An arginine on one of the target's loops met the binder in two ways at once, lying against a tyrosine while pairing its charge with a glutamate. The target was the cancer-related nucleoside-triphosphatase from Amniota, and the binder was a helical miniprotein of 63 residues.

Target sequence: MATHVFLTGPPGIGKTTLIRKAAEILKSSGIPIDGFYTEEVRESGRRTGFDVVTLNGRRGILSRVGSGHSAARHEYRVGQYVVDLASFEQLALPLLRNTDFDSSSVKKVCIIDEVGKMELFSQTFIQAVQQILNGSGTVILGTIPVPKGKPLRLVEEIRNRKEVKVFSITRENRDDILQEVVTAVQNCLK

Starting binder: NPEEFDYDSEANVAELAAELAEQFRGYTREELRAYFLDAMFEAESPEEIRFYRRVMLRMLRNQ

The two are predicted to dock like this:
Amino acid sequence: MATHVFLTGPPGIGKTTLIRKAAEILKSSGIPIDGFYTEEVRESGRRTGFDVVTLNGRRGILSRVGSGHSAARHEYRVGQYVVDLASFEQLALPLLRNTDFDSSSVKKVCIIDEVGKMELFSQTFIQAVQQILNGSGTVILGTIPVPKGKPLRLVEEIRNRKEVKVFSITRENRDDILQEVVTAVQNCLK
Amino acid sequence: NPEEFDYDSEANVAELAAELAEQFRGYTREELRAYFLDAMFEAESPEEIRFYRRVMLRMLRNQ
Repeated sequence: MATHVFLTGPPGIGKTTLIRKAAEILKSSGIPIDGFYTEEVRESGRRTGFDVVTLNGRRGILSRVGSGHSAARHEYRVGQYVVDLASFEQLALPLLRNTDFDSSSVKKVCIIDEVGKMELFSQTFIQAVQQILNGSGTVILGTIPVPKGKPLRLVEEIRNRKEVKVFSITRENRDDILQEVVTAVQNCLK
Repeated sequence: NPEEFDYDSEANVAELAAELAEQFRGYTREELRAYFLDAMFEAESPEEIRFYRRVMLRMLRNQ
């Protein structure tokens, strides 16, 4: 019986759009829901980085294209992107830490878009996600990247957990899979 | 794990190409190329760039 739901698929396939739509349906049914999305930042049509956007409307930097390409400054980098780890942690971690529901039978949904290479520079984020996965009061509806050769340890753990349902979003199913995703999350909440 | 991923391995190229085949079903050749060019832009090393190019070429051959 699944207790968490993740979407995977190539960049630009519509994972964030699908999760936003699913979150709106879940929210409209009265389910407590919190979390964050990532959004591309573009300048003159070219992607220059990503932001974290919380469901409560807060926004901050996840990453930006670095100037000068300096590796000597102990930067957290994914390719040409420099990750602002402090900004990410300040926005994301409070959303994951309220998981104690021992006095309540009401589960909540936590949106995590994305458990990916940039976010995984944060050990505290890794630990927070693992605590939710090991617990029982919060259902994750999240995204994970497609494989990129070198495995990301937490991502592979998520894929291999028997209680995690992973949907592969493709061009063939992306317009038809929303109800199935929503139903899967609703079943996790029972 | 202190062991690094071998970006020069033909077996690793073939394995990733096979793993991505389902995810990229329905992509045109141009769309597939655009994805891998973007992945190469994000790459951290020349070895990783060569790896993604080889995965891309293998996937294009198999379409």

That arginine, R171, belonged to a site made largely of target loops, including P10 and P11 and the stretch from V146 to P151, with strands contributing R47 and Y81. Every structure and every effect on binding described here was computed with a model, not measured. All mutations were in the binder, and each mutant was made from and compared with the best design so far.

Q23P replaced a loop glutamine that lay against the target's V146 and hydrogen-bonded to its S168. The mutant was far more likely to bind, by the model, and became the best design so far. The proline gave up both contacts and rested on the target's P10. Because proline restricts the backbone, it may have steadied the loop in a useful shape while offering a nonpolar ring to another ring.

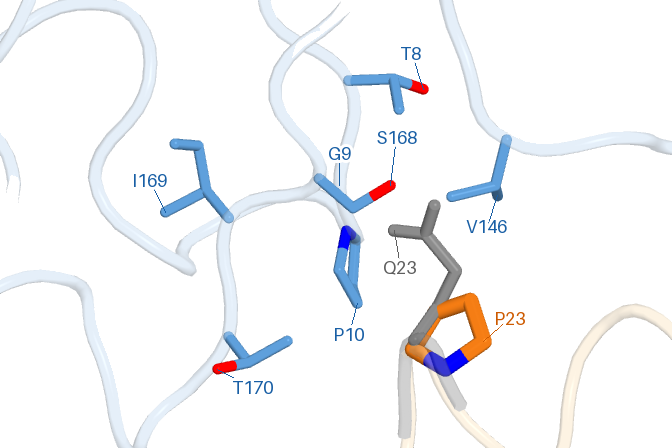
Q23P near the target's P10, V146 and S168, with the old side chain in gray, the new one in orange and target residues in blue. These views use one predicted model apiece and draw its polar contacts as dashes; the text follows the consensus of the predictions, so the two can differ.

F24Y added a hydroxyl to the next loop residue, whose ring sat against the target's P10. This was predicted to impair binding and was dropped. The tyrosine still touched P10, but the binder's Y27 lost contact with the target's I13. A polar tip may have been awkward to fit into this nonpolar patch.

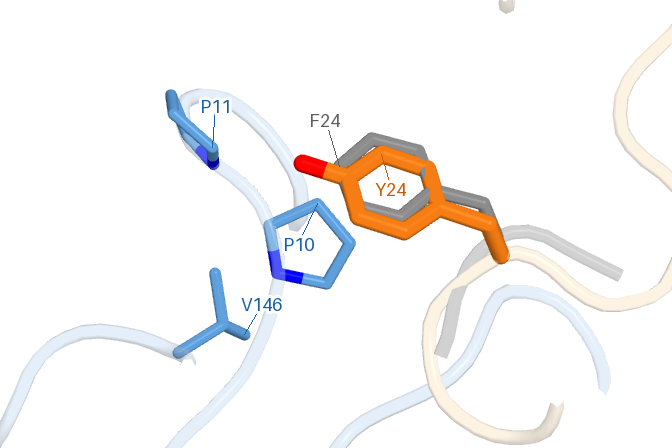
F24Y beside the target's P10, P11 and V146.

F5Y+E19Q changed a loop phenylalanine lying on the target's G149 and K150, and a glutamate in helix 1 that touched the target's P147. The pair was computed to be favorable, and both mutations were carried forward. Y5 kept the old contacts and also reached the target's P151, while Q19 stayed on P147. Either broader ring packing or the removal of a charge could have helped, but neither mutation was tested alone.

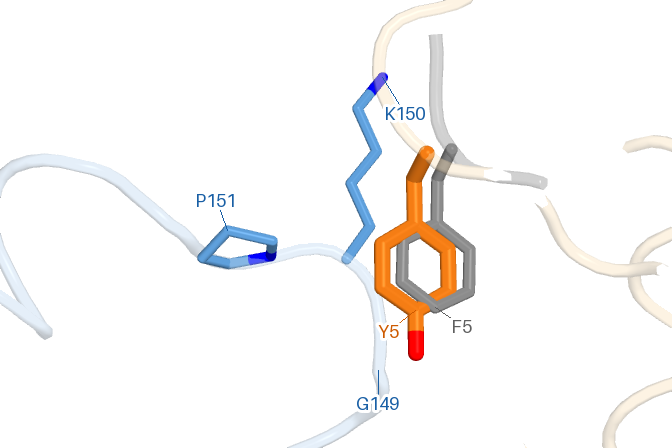
F5Y with the target's G149, K150 and P151.

A43Y put a large aromatic ring in place of a loop alanine that only grazed the target's G79. By the model, this mutant was less likely to bind, so alanine stayed. The tyrosine made no more of G79 than alanine had, and the binder's E42 came away from the target's Y81. The bulk seems to have disturbed a neighbor without earning anything in return.

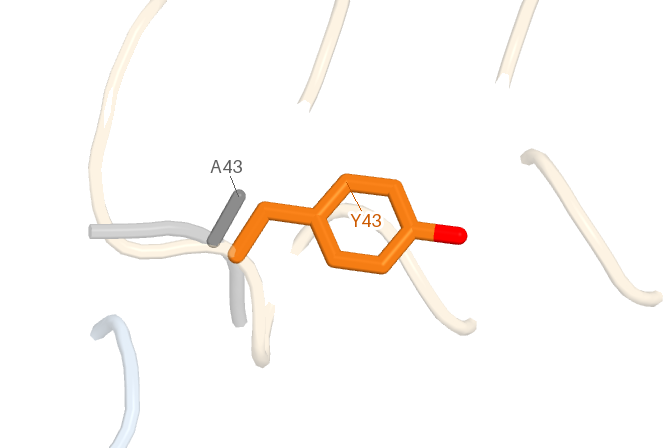
A43Y, with no target residue near enough to be drawn.

L20V shortened a leucine in helix 1 that rested on the target's V146. The mutation was computed to be unfavorable and was not kept. Valine lost that contact and merely brushed the target's P147. Elsewhere, the binder's E42 and E44 parted from the target's Y81 and K117, although its Y35 reached the target's K148. Valine was probably too short to fill the space as leucine had.

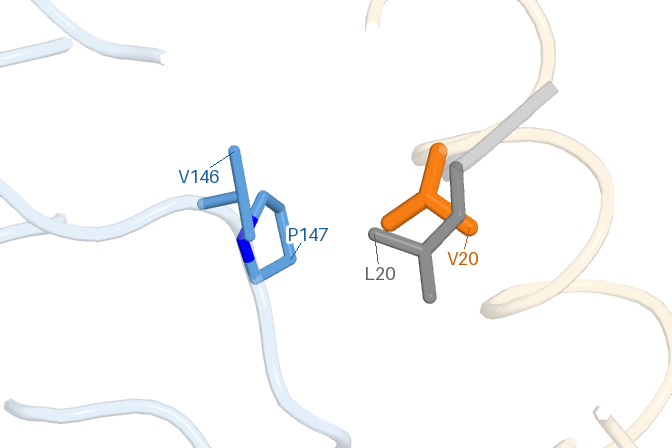
L20V next to the target's V146 and P147.

Y52L removed a tyrosine in helix 3 that hydrogen-bonded to the backbone of the target's K148. Predicted binding was about the same, and the best design so far stood. Leucine made only glancing contact with K148, while the binder's F41 picked up the target's V65. The hydrogen bond apparently contributed little, perhaps because water could replace it.

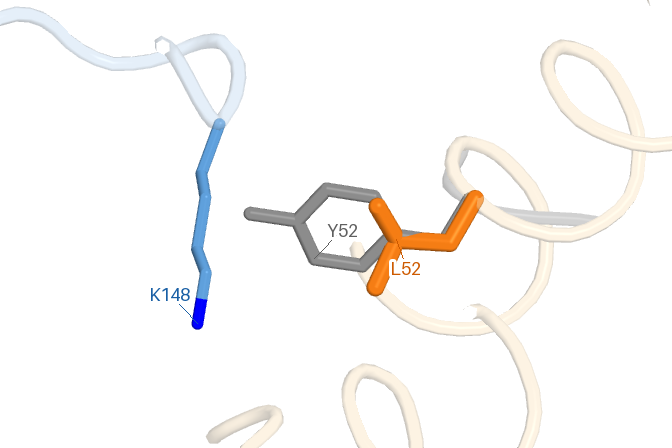
Y52L near the target's K148.

E31K reversed the charge of the helix 2 glutamate that formed a salt bridge with the target's R171. It was predicted to impair binding and was set aside. The lysine put a positive charge close to R171, and the bridge between the binder's E44 and the target's K117 also disappeared. Trading attraction for repulsion at R171 was the likeliest cause.

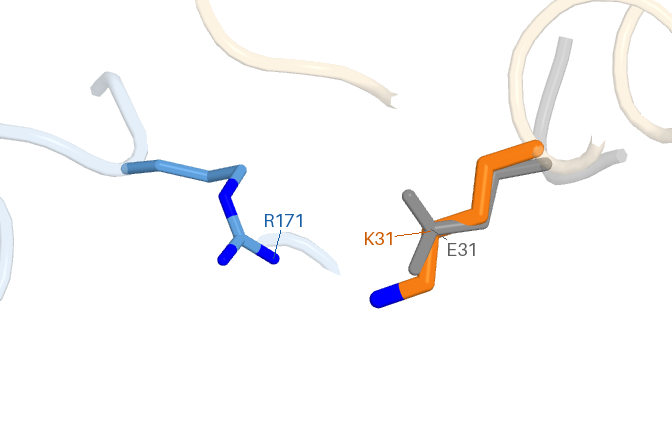
E31K facing the target's R171.

Y52F returned to the tyrosine bonded to the backbone of the target's K148, removing only its hydroxyl. The mutation was computed to be roughly neutral, and tyrosine was retained. The phenylalanine leaned on K148, while the binder's L16 lost touch with the target's G149. Together with Y52L, this suggested that neither the hydroxyl nor the ring was essential.

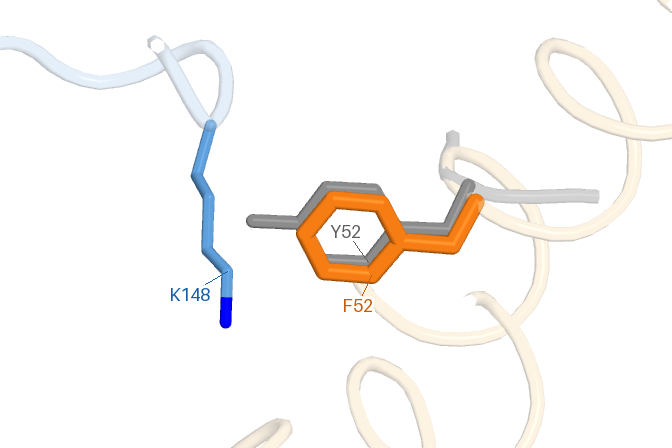
Y52F alongside the target's K148.

F51L exchanged a helix 3 phenylalanine, which covered the target's G149, for a smaller nonpolar residue. The model found the mutant about as likely to bind, and it was not adopted. Leucine only skimmed the target's K148 and G149. The binder's D38 lost its salt bridge to the target's R47, and its E42 lost contact with the target's G79 and Y81, while its R25 settled against the target's E172. The contacts did not explain why these losses cost so little.

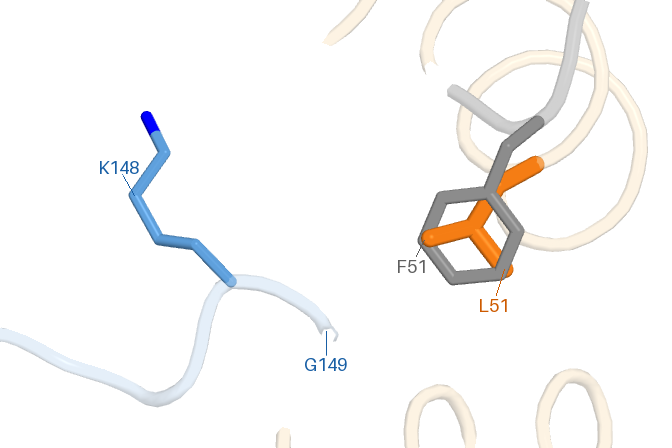
F51L with the target's K148 and G149.

A14V+R25K altered a helix 1 alanine with no lasting target contact and a loop arginine that scarcely reached the target's E172. Together they left predicted binding essentially unchanged, and neither was carried forward. V14 likewise found no steady partner, whereas K25 lay against E172 and formed a salt bridge with it. Such a pair may gain little more than it pays to shed water, though opposing effects of the two mutations could not be excluded.

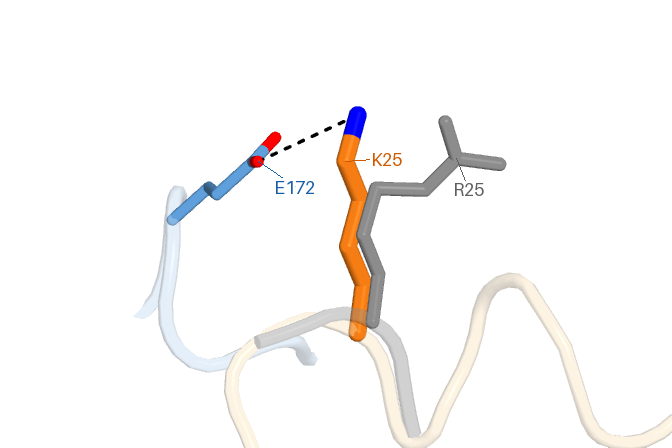
R25K beside the target's E172.

E44N swapped a loop glutamate, salt-bridged to the target's K117, for a shorter, neutral amide. This was predicted to improve binding, and the mutant became the best design so far. N44 hydrogen-bonded to the target backbone at R77 and G79, and the binder's E48 took over the bridge to K117, although its E42 lost one to the target's K148. The gain plausibly came from anchoring the loop to the target backbone while K117 still had a partner.

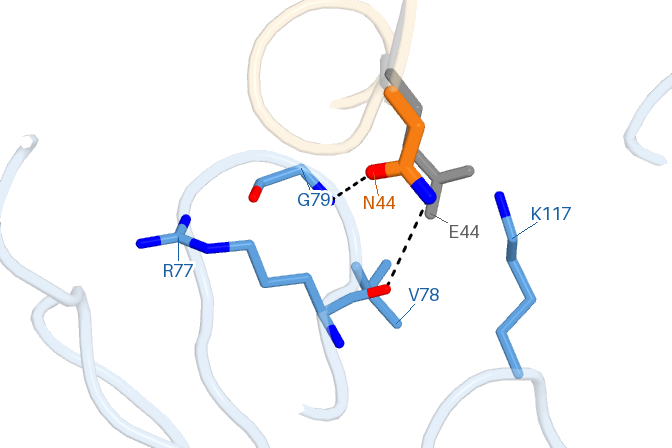
E44N among the target's R77, V78, G79 and K117.

E42F replaced a helix 2 glutamate that touched the target's V78 and Y81 and shared a backbone-to-backbone hydrogen bond with its G79. The computed effect was negligible, so glutamate remained. Phenylalanine preserved those contacts and added the target's R47, F50 and M118, but the binder's F41 slipped off the target's V65 and Y81. One ring's gain may have been offset by its neighbor's loss.

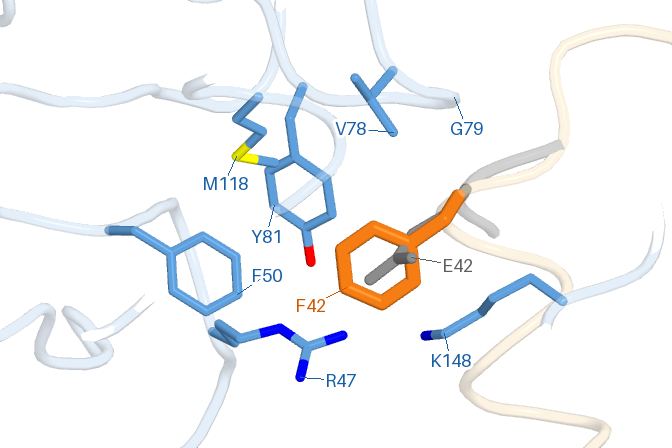
E42F with the target's R47, F50, V78, G79, Y81 and M118.

L20D+E31D placed aspartate both at the leucine resting on the target's V146 and at the glutamate paired with the target's R171. The mutant was far less likely to bind, by the model, and was discarded. D31 kept the salt bridge, but D20 had no stable contact, and the binder's L16, Q19 and P23 came away from the target's G149, P147 and P10, respectively. New contacts with the target's S168 and K148 did not compensate. A charge in place of the nonpolar leucine was the more probable culprit, though this mutant could not separate the two mutations.

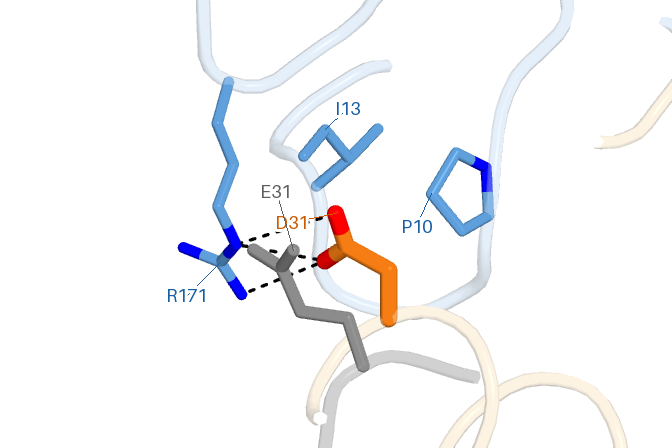
E31D near the target's P10, I13 and R171, with the old binder superimposed on the new pose.

L20K changed only the leucine against the target's V146, giving it a long, positively charged side chain. This was computed to be strongly unfavorable, and leucine was kept. The lysine left V146 and hydrogen-bonded to the backbone of the target's P147, while the binder's E42 regained its bridge to the target's K148. Every replacement at position 20 had lost V146, which suggested that polar contacts were a poor substitute for this nonpolar fit.

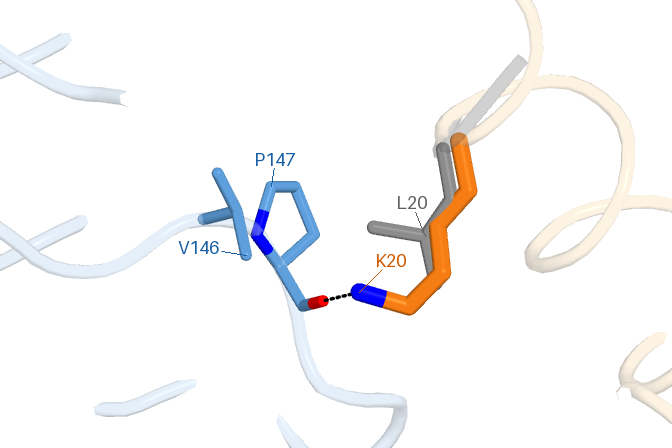
L20K next to the target's V146 and P147.

E42R reversed the charge of the glutamate lying on the target's V78 and Y81 and bonded through its backbone to G79. Predicted binding hardly moved, and the mutation was not taken up. Arginine held those contacts and reached the target's F50, but sat near the like charge of its R47. The binder's Y35 also gained a hydrogen bond to the target's K148. Position 42 probably tolerated glutamate, phenylalanine and arginine because all could supply the same backbone bond and enough side chain for packing.

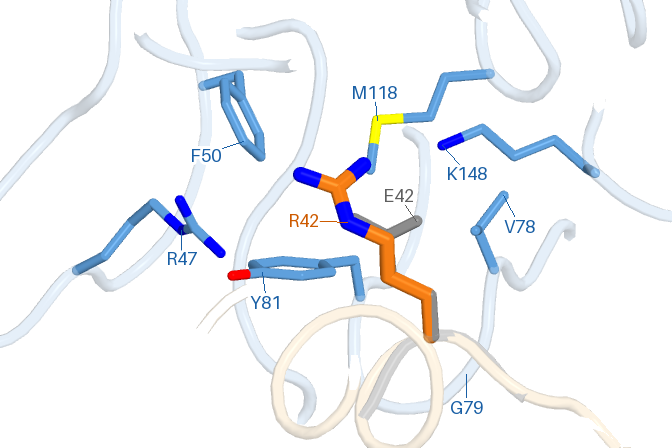
E42R among the target's R47, F50, V78, G79 and Y81.

The best design overall carried F5Y+E19Q+Q23P+E44N. By the model, it was far more likely to bind than the starting binder, and its interface was predicted with confidence.

Final binder: NPEEYDYDSEANVAELAAQLAEPFRGYTREELRAYFLDAMFEANSPEEIRFYRRVMLRMLRNQ

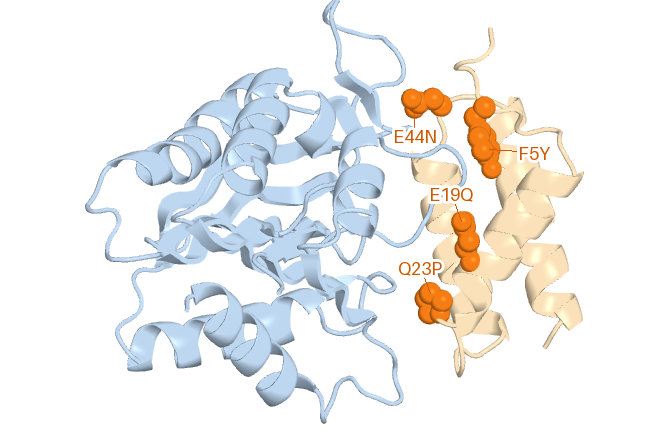
The final complex, with the target in pale blue, the binder in pale orange and the side chains that differ from the start as orange spheres.

Against this target, the predictions favored a close nonpolar fit around its V146 and P10, supplied by leucine at binder position 20, proline at 23 and phenylalanine at 24. They also favored an acidic side chain at 31, facing the target's R171, and asparagine at 44, bonding to the target backbone at R77 and G79 while the binder's E48 paired with the target's K117. Tyrosine at 5 and glutamine at 19 were favored as a pair, along the target loop from P147 to P151. Binder positions 14, 25, 42, 51 and 52 accepted the replacements tried with little predicted change. What the predictions disfavored was a charge at 20 above all, along with a shorter side chain there, a hydroxyl on the ring at 24, a positive charge at 31 and a bulky ring at 43.